Designing a nanobody against a DUF4325 protein

The target is a DUF4325 domain-containing protein from Psychrilyobacter, possibly just one domain of it: MVIVVKNFIDQDAEVLYLNIMNNLKRDVKITLDFKGIEKTTYDFLENTVGKVIEEKGFESIQNNIRFRNVDTGIKEMLSKLIKDMNKK

The starting binder is a 121-residue nanobody: QVQLVESGGGLVQAGGSLRLSCAASGFTISNSVLTWYRQAPGKEREWVAAISRTENRTHYADSVKGRFTISRDNAKNTVYLQMNSLKPEDTAVYYCNVIRKRSSGSVDSYWGQGTQVTVSA

The site is mostly helical. The target offers hydrophobic surface at Phe8, Val15, Leu18 and Met21, and amides at Asn7, Gln11, Asn19, Asn22 and Asn23. Acidic Asp12 and Glu14 lie toward one end, and basic Lys25 and Arg26 toward the other.

All structures and binding outcomes here are computed predictions, with no measurements behind them. Each candidate is made from the best design so far, called the baseline, and compared with it. Residues are numbered sequentially along each chain, without an antibody numbering scheme.

1. Problem: In the binder, Val33 of CDR1 rests against target Val15 and Leu18, while Lys101 of CDR3 touches target Tyr17 near the like-charged Lys51. If V33W/K101L is made, does binding suffer? Solution: Yes, predicted binding suffers badly, and the starting design remains the baseline. The candidate has no reliable bound position. Tryptophan may be too bulky to fit against the helix, but its effect cannot be separated from the loss of the lysine.

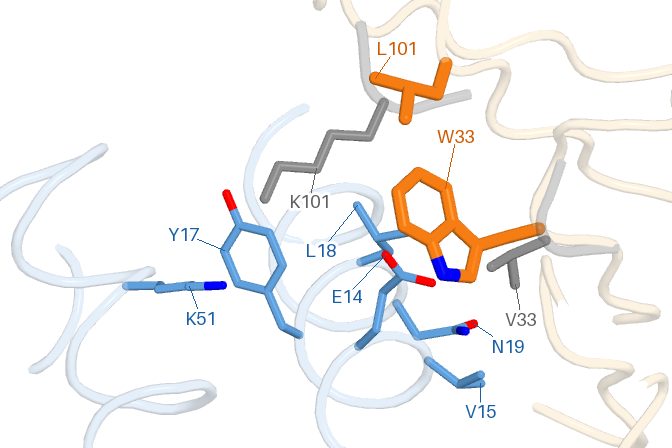
V33W/K101L is overlaid on the earlier pose near target Val15, Tyr17, Leu18 and Lys51, with old side chains gray, new ones orange and target residues blue. The close-ups each come from a single predicted structure, whose polar contacts are dashed; the text counts only contacts that most of the models share.

2. Problem: Binder Val33 covers target Val15 and Leu18, and Arg53 in CDR2 forms a salt bridge with target Glu14. What does V33P/R53Y do to binding? Solution: It severely impairs predicted binding and is dropped. The model cannot place this candidate with confidence. Proline could distort CDR1, and tyrosine lacks the charge for a salt bridge, so either or both may be responsible.

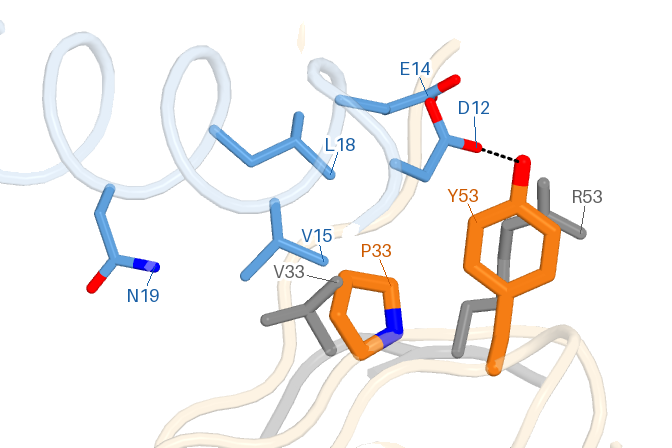
V33P/R53Y is shown with target Glu14, Val15 and Leu18.

3. Problem: In CDR3, Ile99 lies against target Leu18, Asn19 and Asn22, and binder Ser109 hydrogen-bonds to that same Asn22. Is I99V/S109Y a gain, a loss or neutral for binding? Solution: A predicted gain, and it becomes the baseline. Val99 still touches target Leu18 and Asn22, while Tyr109 spreads across target Met21, Asn22 and Lys25. Elsewhere, binder Arg57 gains a hydrogen bond to target Gln11, and the backbone of binder Val107 loses one to Lys25. The broader ring may help, though neither substitution can be credited alone.

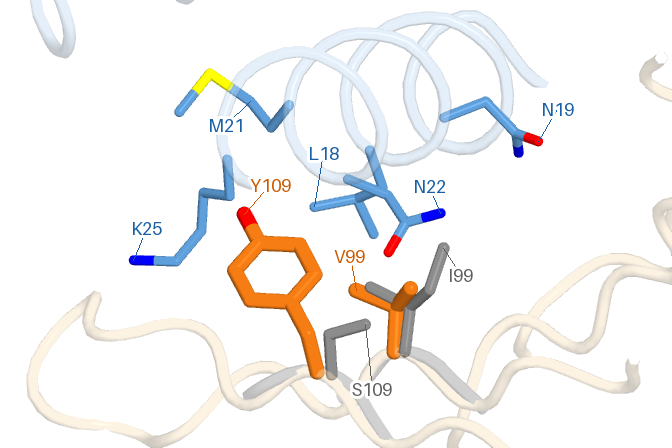
I99V/S109Y is shown with target Leu18, Met21, Asn22 and Lys25.

4. Problem: Asn97 in CDR3 hydrogen-bonds to target Asn22, and binder Tyr109 covers target Met21, Asn22 and Lys25. Is the nanobody a worse binder after N97K/Y109H? Solution: Yes, it is predicted to bind far worse, so the baseline stands. No dependable pose emerges. A long, charged lysine may fit poorly where asparagine sits, although the histidine could also contribute.

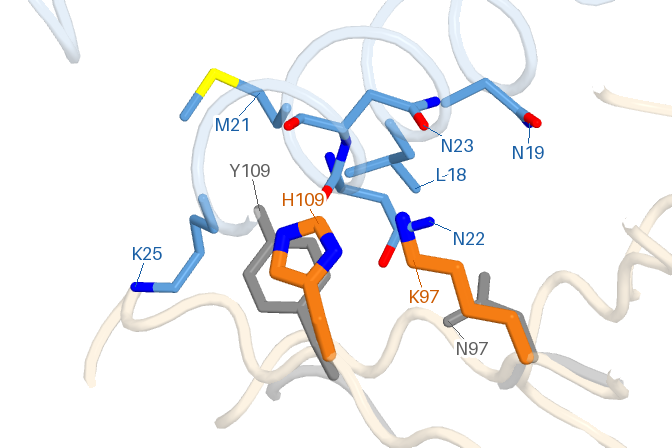
N97K/Y109H is overlaid on the earlier pose beside target Met21, Asn22 and Lys25.

5. Problem: Thr35 in CDR1 hydrogen-bonds to target Asn19, while binder Tyr109 meets target Met21, Asn22 and Lys25 farther along the helix. Would T35S/Y109I help or hurt the interaction? Solution: It hurts greatly in the prediction and is discarded. Its placement is too uncertain to read contacts from. Serine keeps a hydroxyl but loses a methyl group, and isoleucine replaces a flat ring with a branched chain; either could upset the fit.

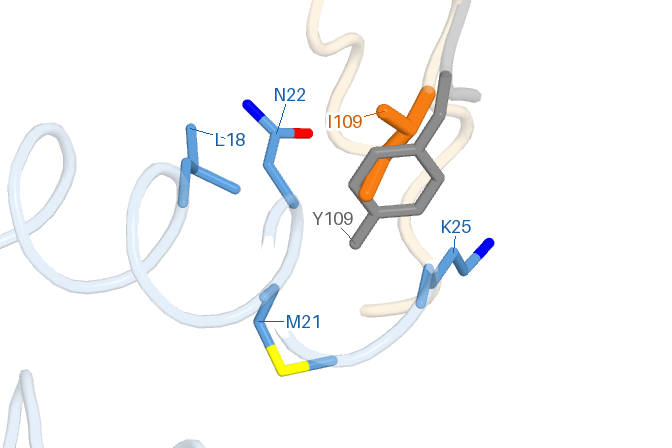
Y109I is shown with target Leu18, Met21, Asn22 and Lys25.

6. Problem: Binder Asn97 makes a hydrogen bond to target Asn22. If N97S shortens this side chain, does binding suffer? Solution: No, predicted binding improves, and Ser97 joins the baseline. Serine keeps the bond to Asn22, although some contacts elsewhere go, including a hydrogen bond from binder Trp47 to target Asn19. A smaller polar residue probably does the same job with less crowding.

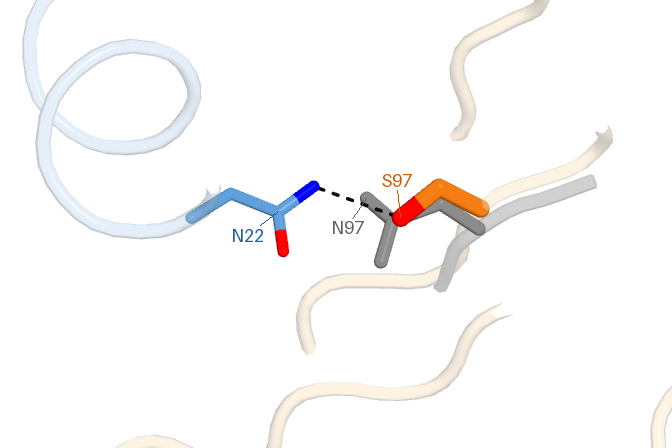
N97S is shown with target Asn22.

7. Problem: In this baseline, binder Lys101 forms a salt bridge with target Glu14 and sits near target Lys51. What does K101R do to binding? Solution: It leaves predicted binding about the same, so lysine stays. Arg101 also pairs with Glu14, and the close approach to Lys51 is no longer seen. Either positive side chain appears to serve here.

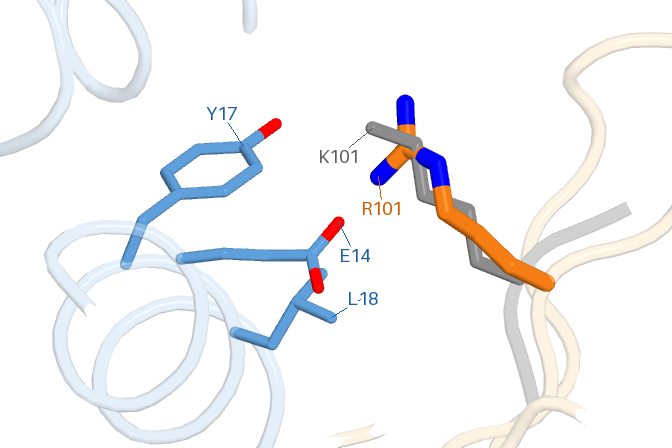
K101R is shown with target Glu14, Tyr17 and Leu18.

8. Problem: Binder Tyr109 lies over target Met21, Asn22 and Lys25. Does Y109E count as a gain, a loss or neutral? Solution: A predicted loss, and tyrosine is kept. Glu109 touches Asn22 and Lys25 but misses Met21 and forms no salt bridge with the lysine. Binder Tyr37 loses hydrogen bonds to target Asn19 and Asn22, and binder Lys101 loses its bridge to target Glu14. These losses seem to outweigh the gains, which include a bridge from binder Asp62 to target Lys35.

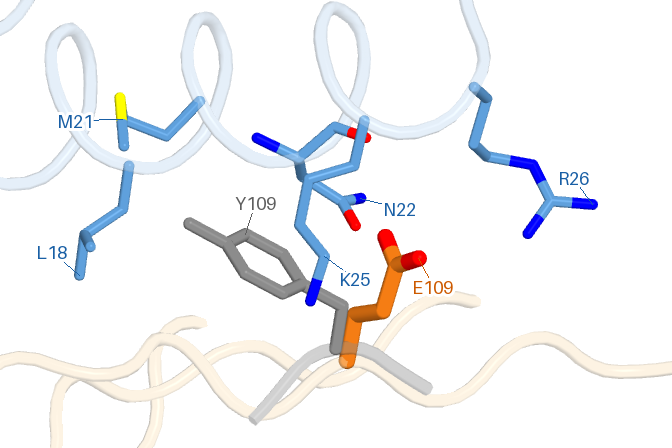
Y109E is shown with target Met21, Asn22, Lys25 and Arg26.

9. Problem: Glu55 in CDR2 has no lasting contact with the target. Does the nanobody bind worse than the baseline after E55G? Solution: Yes, it is predicted to bind worse, and glutamate stays. Gly55 makes no consistent contact either, and binder Trp47 stops touching target Asn7. The contacts offer little explanation, though glycine might loosen the loop that carries binder Arg53 and Arg57.

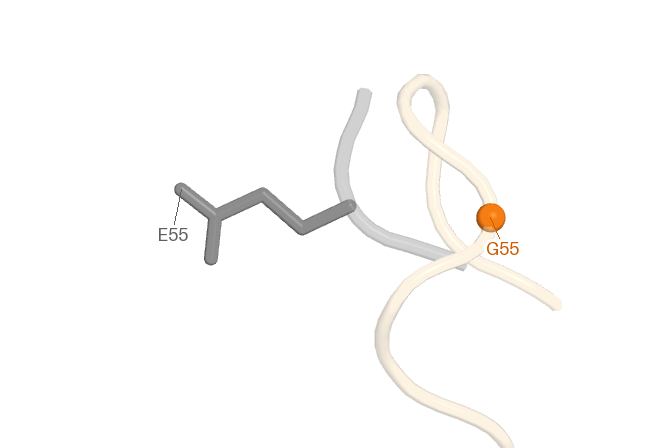
E55G is shown with the old binder overlaid on the new pose and no target residue close enough to draw.

10. Problem: Binder Ser97 offers a hydrogen bond to target Asn22. Would S97Y help or hurt the interaction? Solution: It hurts predicted binding severely, and serine is retained. The model finds no convincing arrangement for the complex. Tyrosine also carries a hydroxyl, but at the end of a large ring for which there is probably no room.

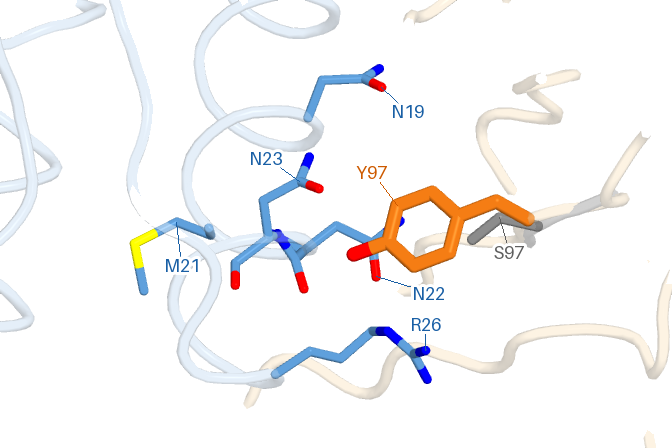
S97Y is overlaid on the earlier pose near target Asn19, Asn22, Asn23 and Arg26.

11. Problem: Binder Tyr109 spans target Met21, Asn22 and Lys25. If Y109V is made, does binding suffer? Solution: Yes, modelled binding suffers, and the baseline is unchanged. Val109 reaches Asn22 and Lys25 but not Met21. Binder Lys101 trades its bridge to target Glu14 for contact with Tyr17, and binder Val107 regains its backbone bond to Lys25. A small, purely hydrophobic side chain appears to be an incomplete replacement for tyrosine.

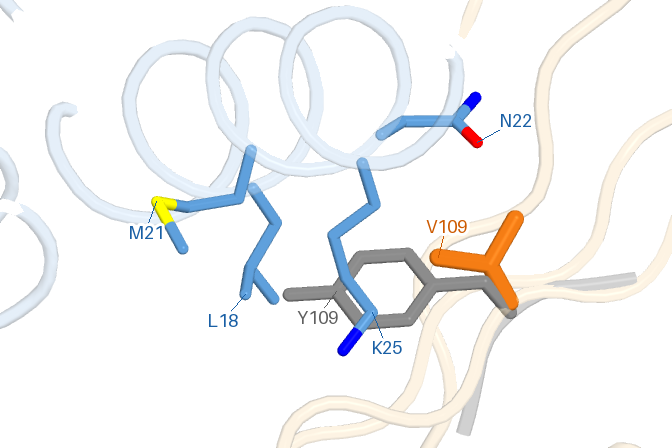
Y109V is shown with target Leu18, Met21, Asn22 and Lys25.

12. Problem: In CDR2, Arg53 forms a salt bridge with target Glu14, and Arg57 forms one with target Asp12. What does R53N/R57K do to binding? Solution: It greatly impairs predicted binding, so both arginines stay. Asn53 only grazes Glu14, and Lys57 touches Asp12 without bridging to it, despite its positive charge. Losing both ion pairs is the likely cause, but the share of each is unknown.

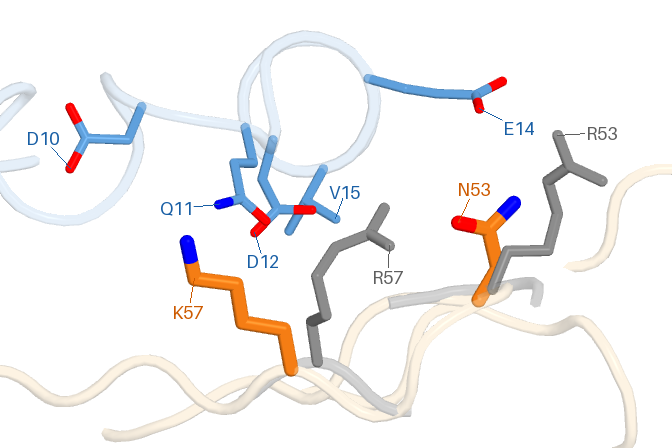
R53N/R57K is shown with target Gln11, Asp12 and Glu14.

13. Problem: Binder Tyr109 contacts target Met21, Asn22 and Lys25. Is Y109T a gain, a loss or neutral? Solution: Neutral in the prediction, and the baseline keeps tyrosine. Thr109 touches only Asn22. Binder Trp47 regains its bond to target Asn19, while binder Lys101 leaves target Glu14 for a hydrogen bond to Tyr17 and a salt bridge with the target's Glu55. These shifts may compensate, or a neutral hydroxyl may suit this position. Since valine and glutamate touch more yet fare worse, coverage alone cannot explain the results.

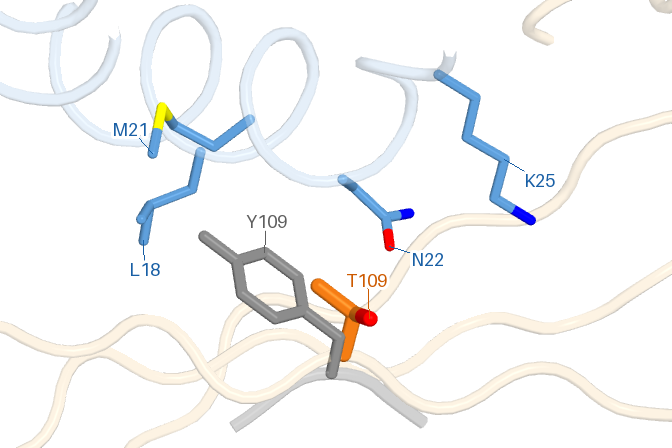
Y109T is shown with target Leu18, Met21, Asn22 and Lys25.

14. Problem: His59 in CDR2 sits against target Phe8 and Asp12, with hydrogen bonds to Asp12 and the backbone of Asn7. Is the nanobody a worse binder after H59I? Solution: No, it is predicted to bind better, and this becomes the baseline. Ile59 gives up the hydrogen bonds and nestles against target Asn7, Phe8, Asp12 and Val15. A nonpolar fit against Phe8 and Val15 is plausibly worth more than polar bonds that must compete with water.

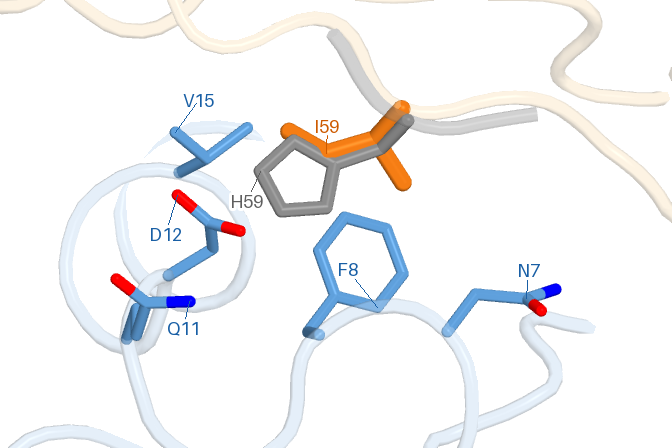
H59I is shown with target Asn7, Phe8, Asp12 and Val15.

15. Problem: Ser103 in CDR3 makes no consistent contact with the target. Would S103A help or hurt the interaction? Solution: Neither, really, according to the prediction, and serine stays. Ala103 also has no regular partner on the target, which suggests that the hydroxyl matters little to the interface.

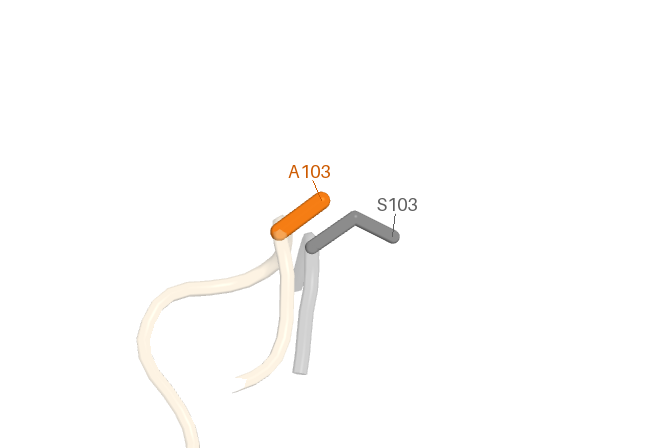
S103A is shown with no target residue close enough to draw.

16. Problem: In CDR2, Ser52 just brushes target Asp12 and Val15, while its neighbor Arg53 forms a salt bridge with target Glu14. If S52K/R53G is made, does binding suffer? Solution: Yes, predicted binding suffers heavily, and the candidate is set aside. Lys52 bridges to both Asp12 and Glu14, while Gly53 loses hold of the target. Binder Val33 also parts from target Val15, and binder Thr35 loses its bond to target Asn19. The lysine may push CDR1 off the helix, or the glycine may slacken CDR2. New salt bridges do not guarantee a better interface.

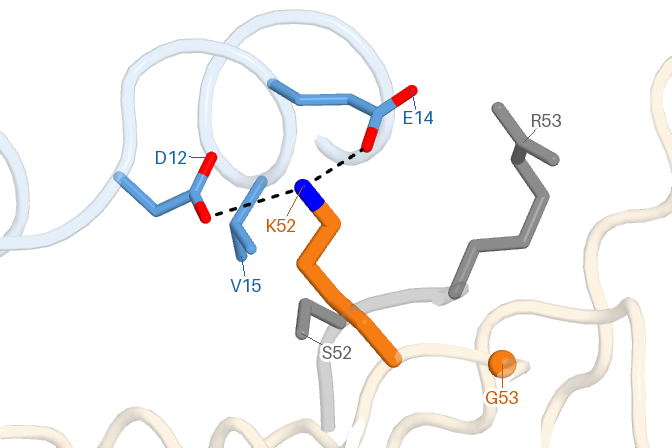
S52K/R53G is shown near target Asp12, Glu14 and Val15, with the old binder overlaid on the new pose.

17. Problem: Binder Ile59 fits against target Asn7, Phe8, Asp12 and Val15. What does I59S do to binding? Solution: It impairs predicted binding, so isoleucine remains. Ser59 loses those contacts and touches only target Gln11. Together with the histidine comparison, this suggests that the position benefits from both bulk and hydrophobic character.

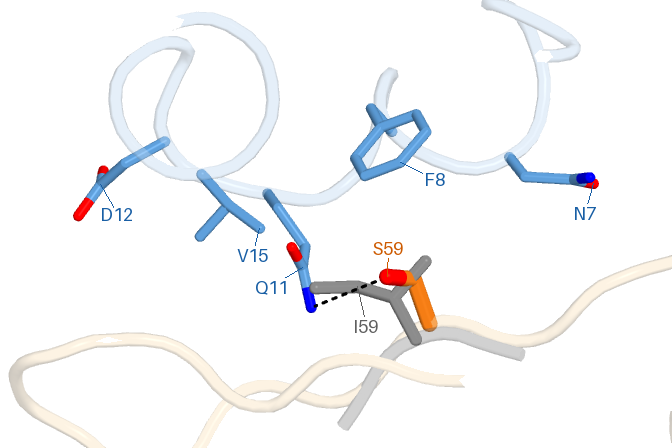
I59S is shown with target Asn7, Phe8, Gln11, Asp12 and Val15.

18. Problem: Binder Arg57 lies along target Gln11, hydrogen-bonds to its backbone and forms a salt bridge with target Asp12. Is R57N a gain, a loss or neutral? Solution: A predicted loss, and arginine is kept. Asn57 makes only glancing contact with Gln11 and Asp12. This single substitution shows that Arg57 matters in its own right in the model, probably through its reach and charge.

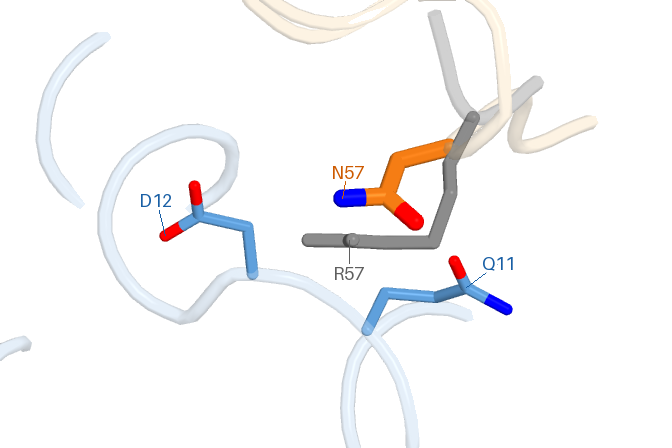
R57N is shown with target Gln11 and Asp12.

19. Problem: Binder Ser97 is hydrogen-bonded to target Asn22. Does the nanobody bind worse than the baseline after S97Q? Solution: Yes, it is predicted to bind far worse, and serine stays. The candidate cannot be placed reliably. Glutamine can make hydrogen bonds, so size is the likelier obstacle: serine does best here, asparagine is tolerated, and every candidate with something longer fares much worse.

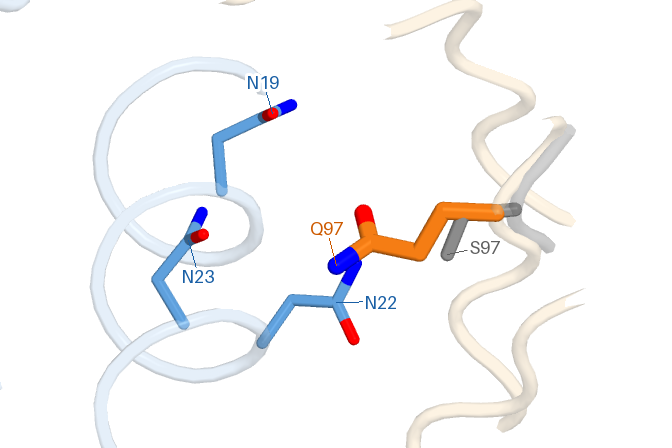
S97Q is overlaid on the earlier pose beside target Asn19, Asn22 and Asn23.

The best design overall is candidate 14, which carries H59I/N97S/I99V/S109Y relative to the start: QVQLVESGGGLVQAGGSLRLSCAASGFTISNSVLTWYRQAPGKEREWVAAISRTENRTIYADSVKGRFTISRDNAKNTVYLQMNSLKPEDTAVYYCSVVRKRSSGSVDYYWGQGTQVTVSA

It is predicted to bind far better than the starting nanobody, with moderate confidence in the modelled interface.

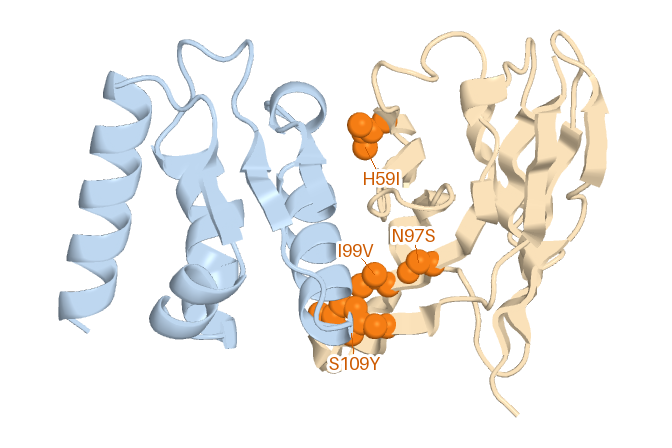
The final complex is shown with the target pale blue, the binder pale orange and the side chains that differ from the start as orange spheres.

What does this target want from a binder? At the acidic end of the site, the predictions favor long, positive side chains: binder Arg53 facing target Glu14, Arg57 facing Gln11 and Asp12, and lysine or arginine at binder position 101. Over target Phe8 and Val15, they favor hydrophobic isoleucine at binder position 59. Binder Val33 and Val99 cover target Leu18, though neither is tested alone.

Around target Asn22, the predictions favor a small polar residue at binder position 97, with serine the best tried, and tyrosine or threonine at 109. Binder Thr35 and Tyr37 add hydrogen bonds to the helix's asparagines, while framework Trp47 rests on target Asn7 and Phe8, and framework Trp111 on target Arg26.

The predictions argue against long or bulky residues at binder position 97, glutamate or valine at 109, serine at 59, and glycine at 55, even though that position has no steady partner on the target. They also disfavor every candidate that gives up either CDR2 arginine.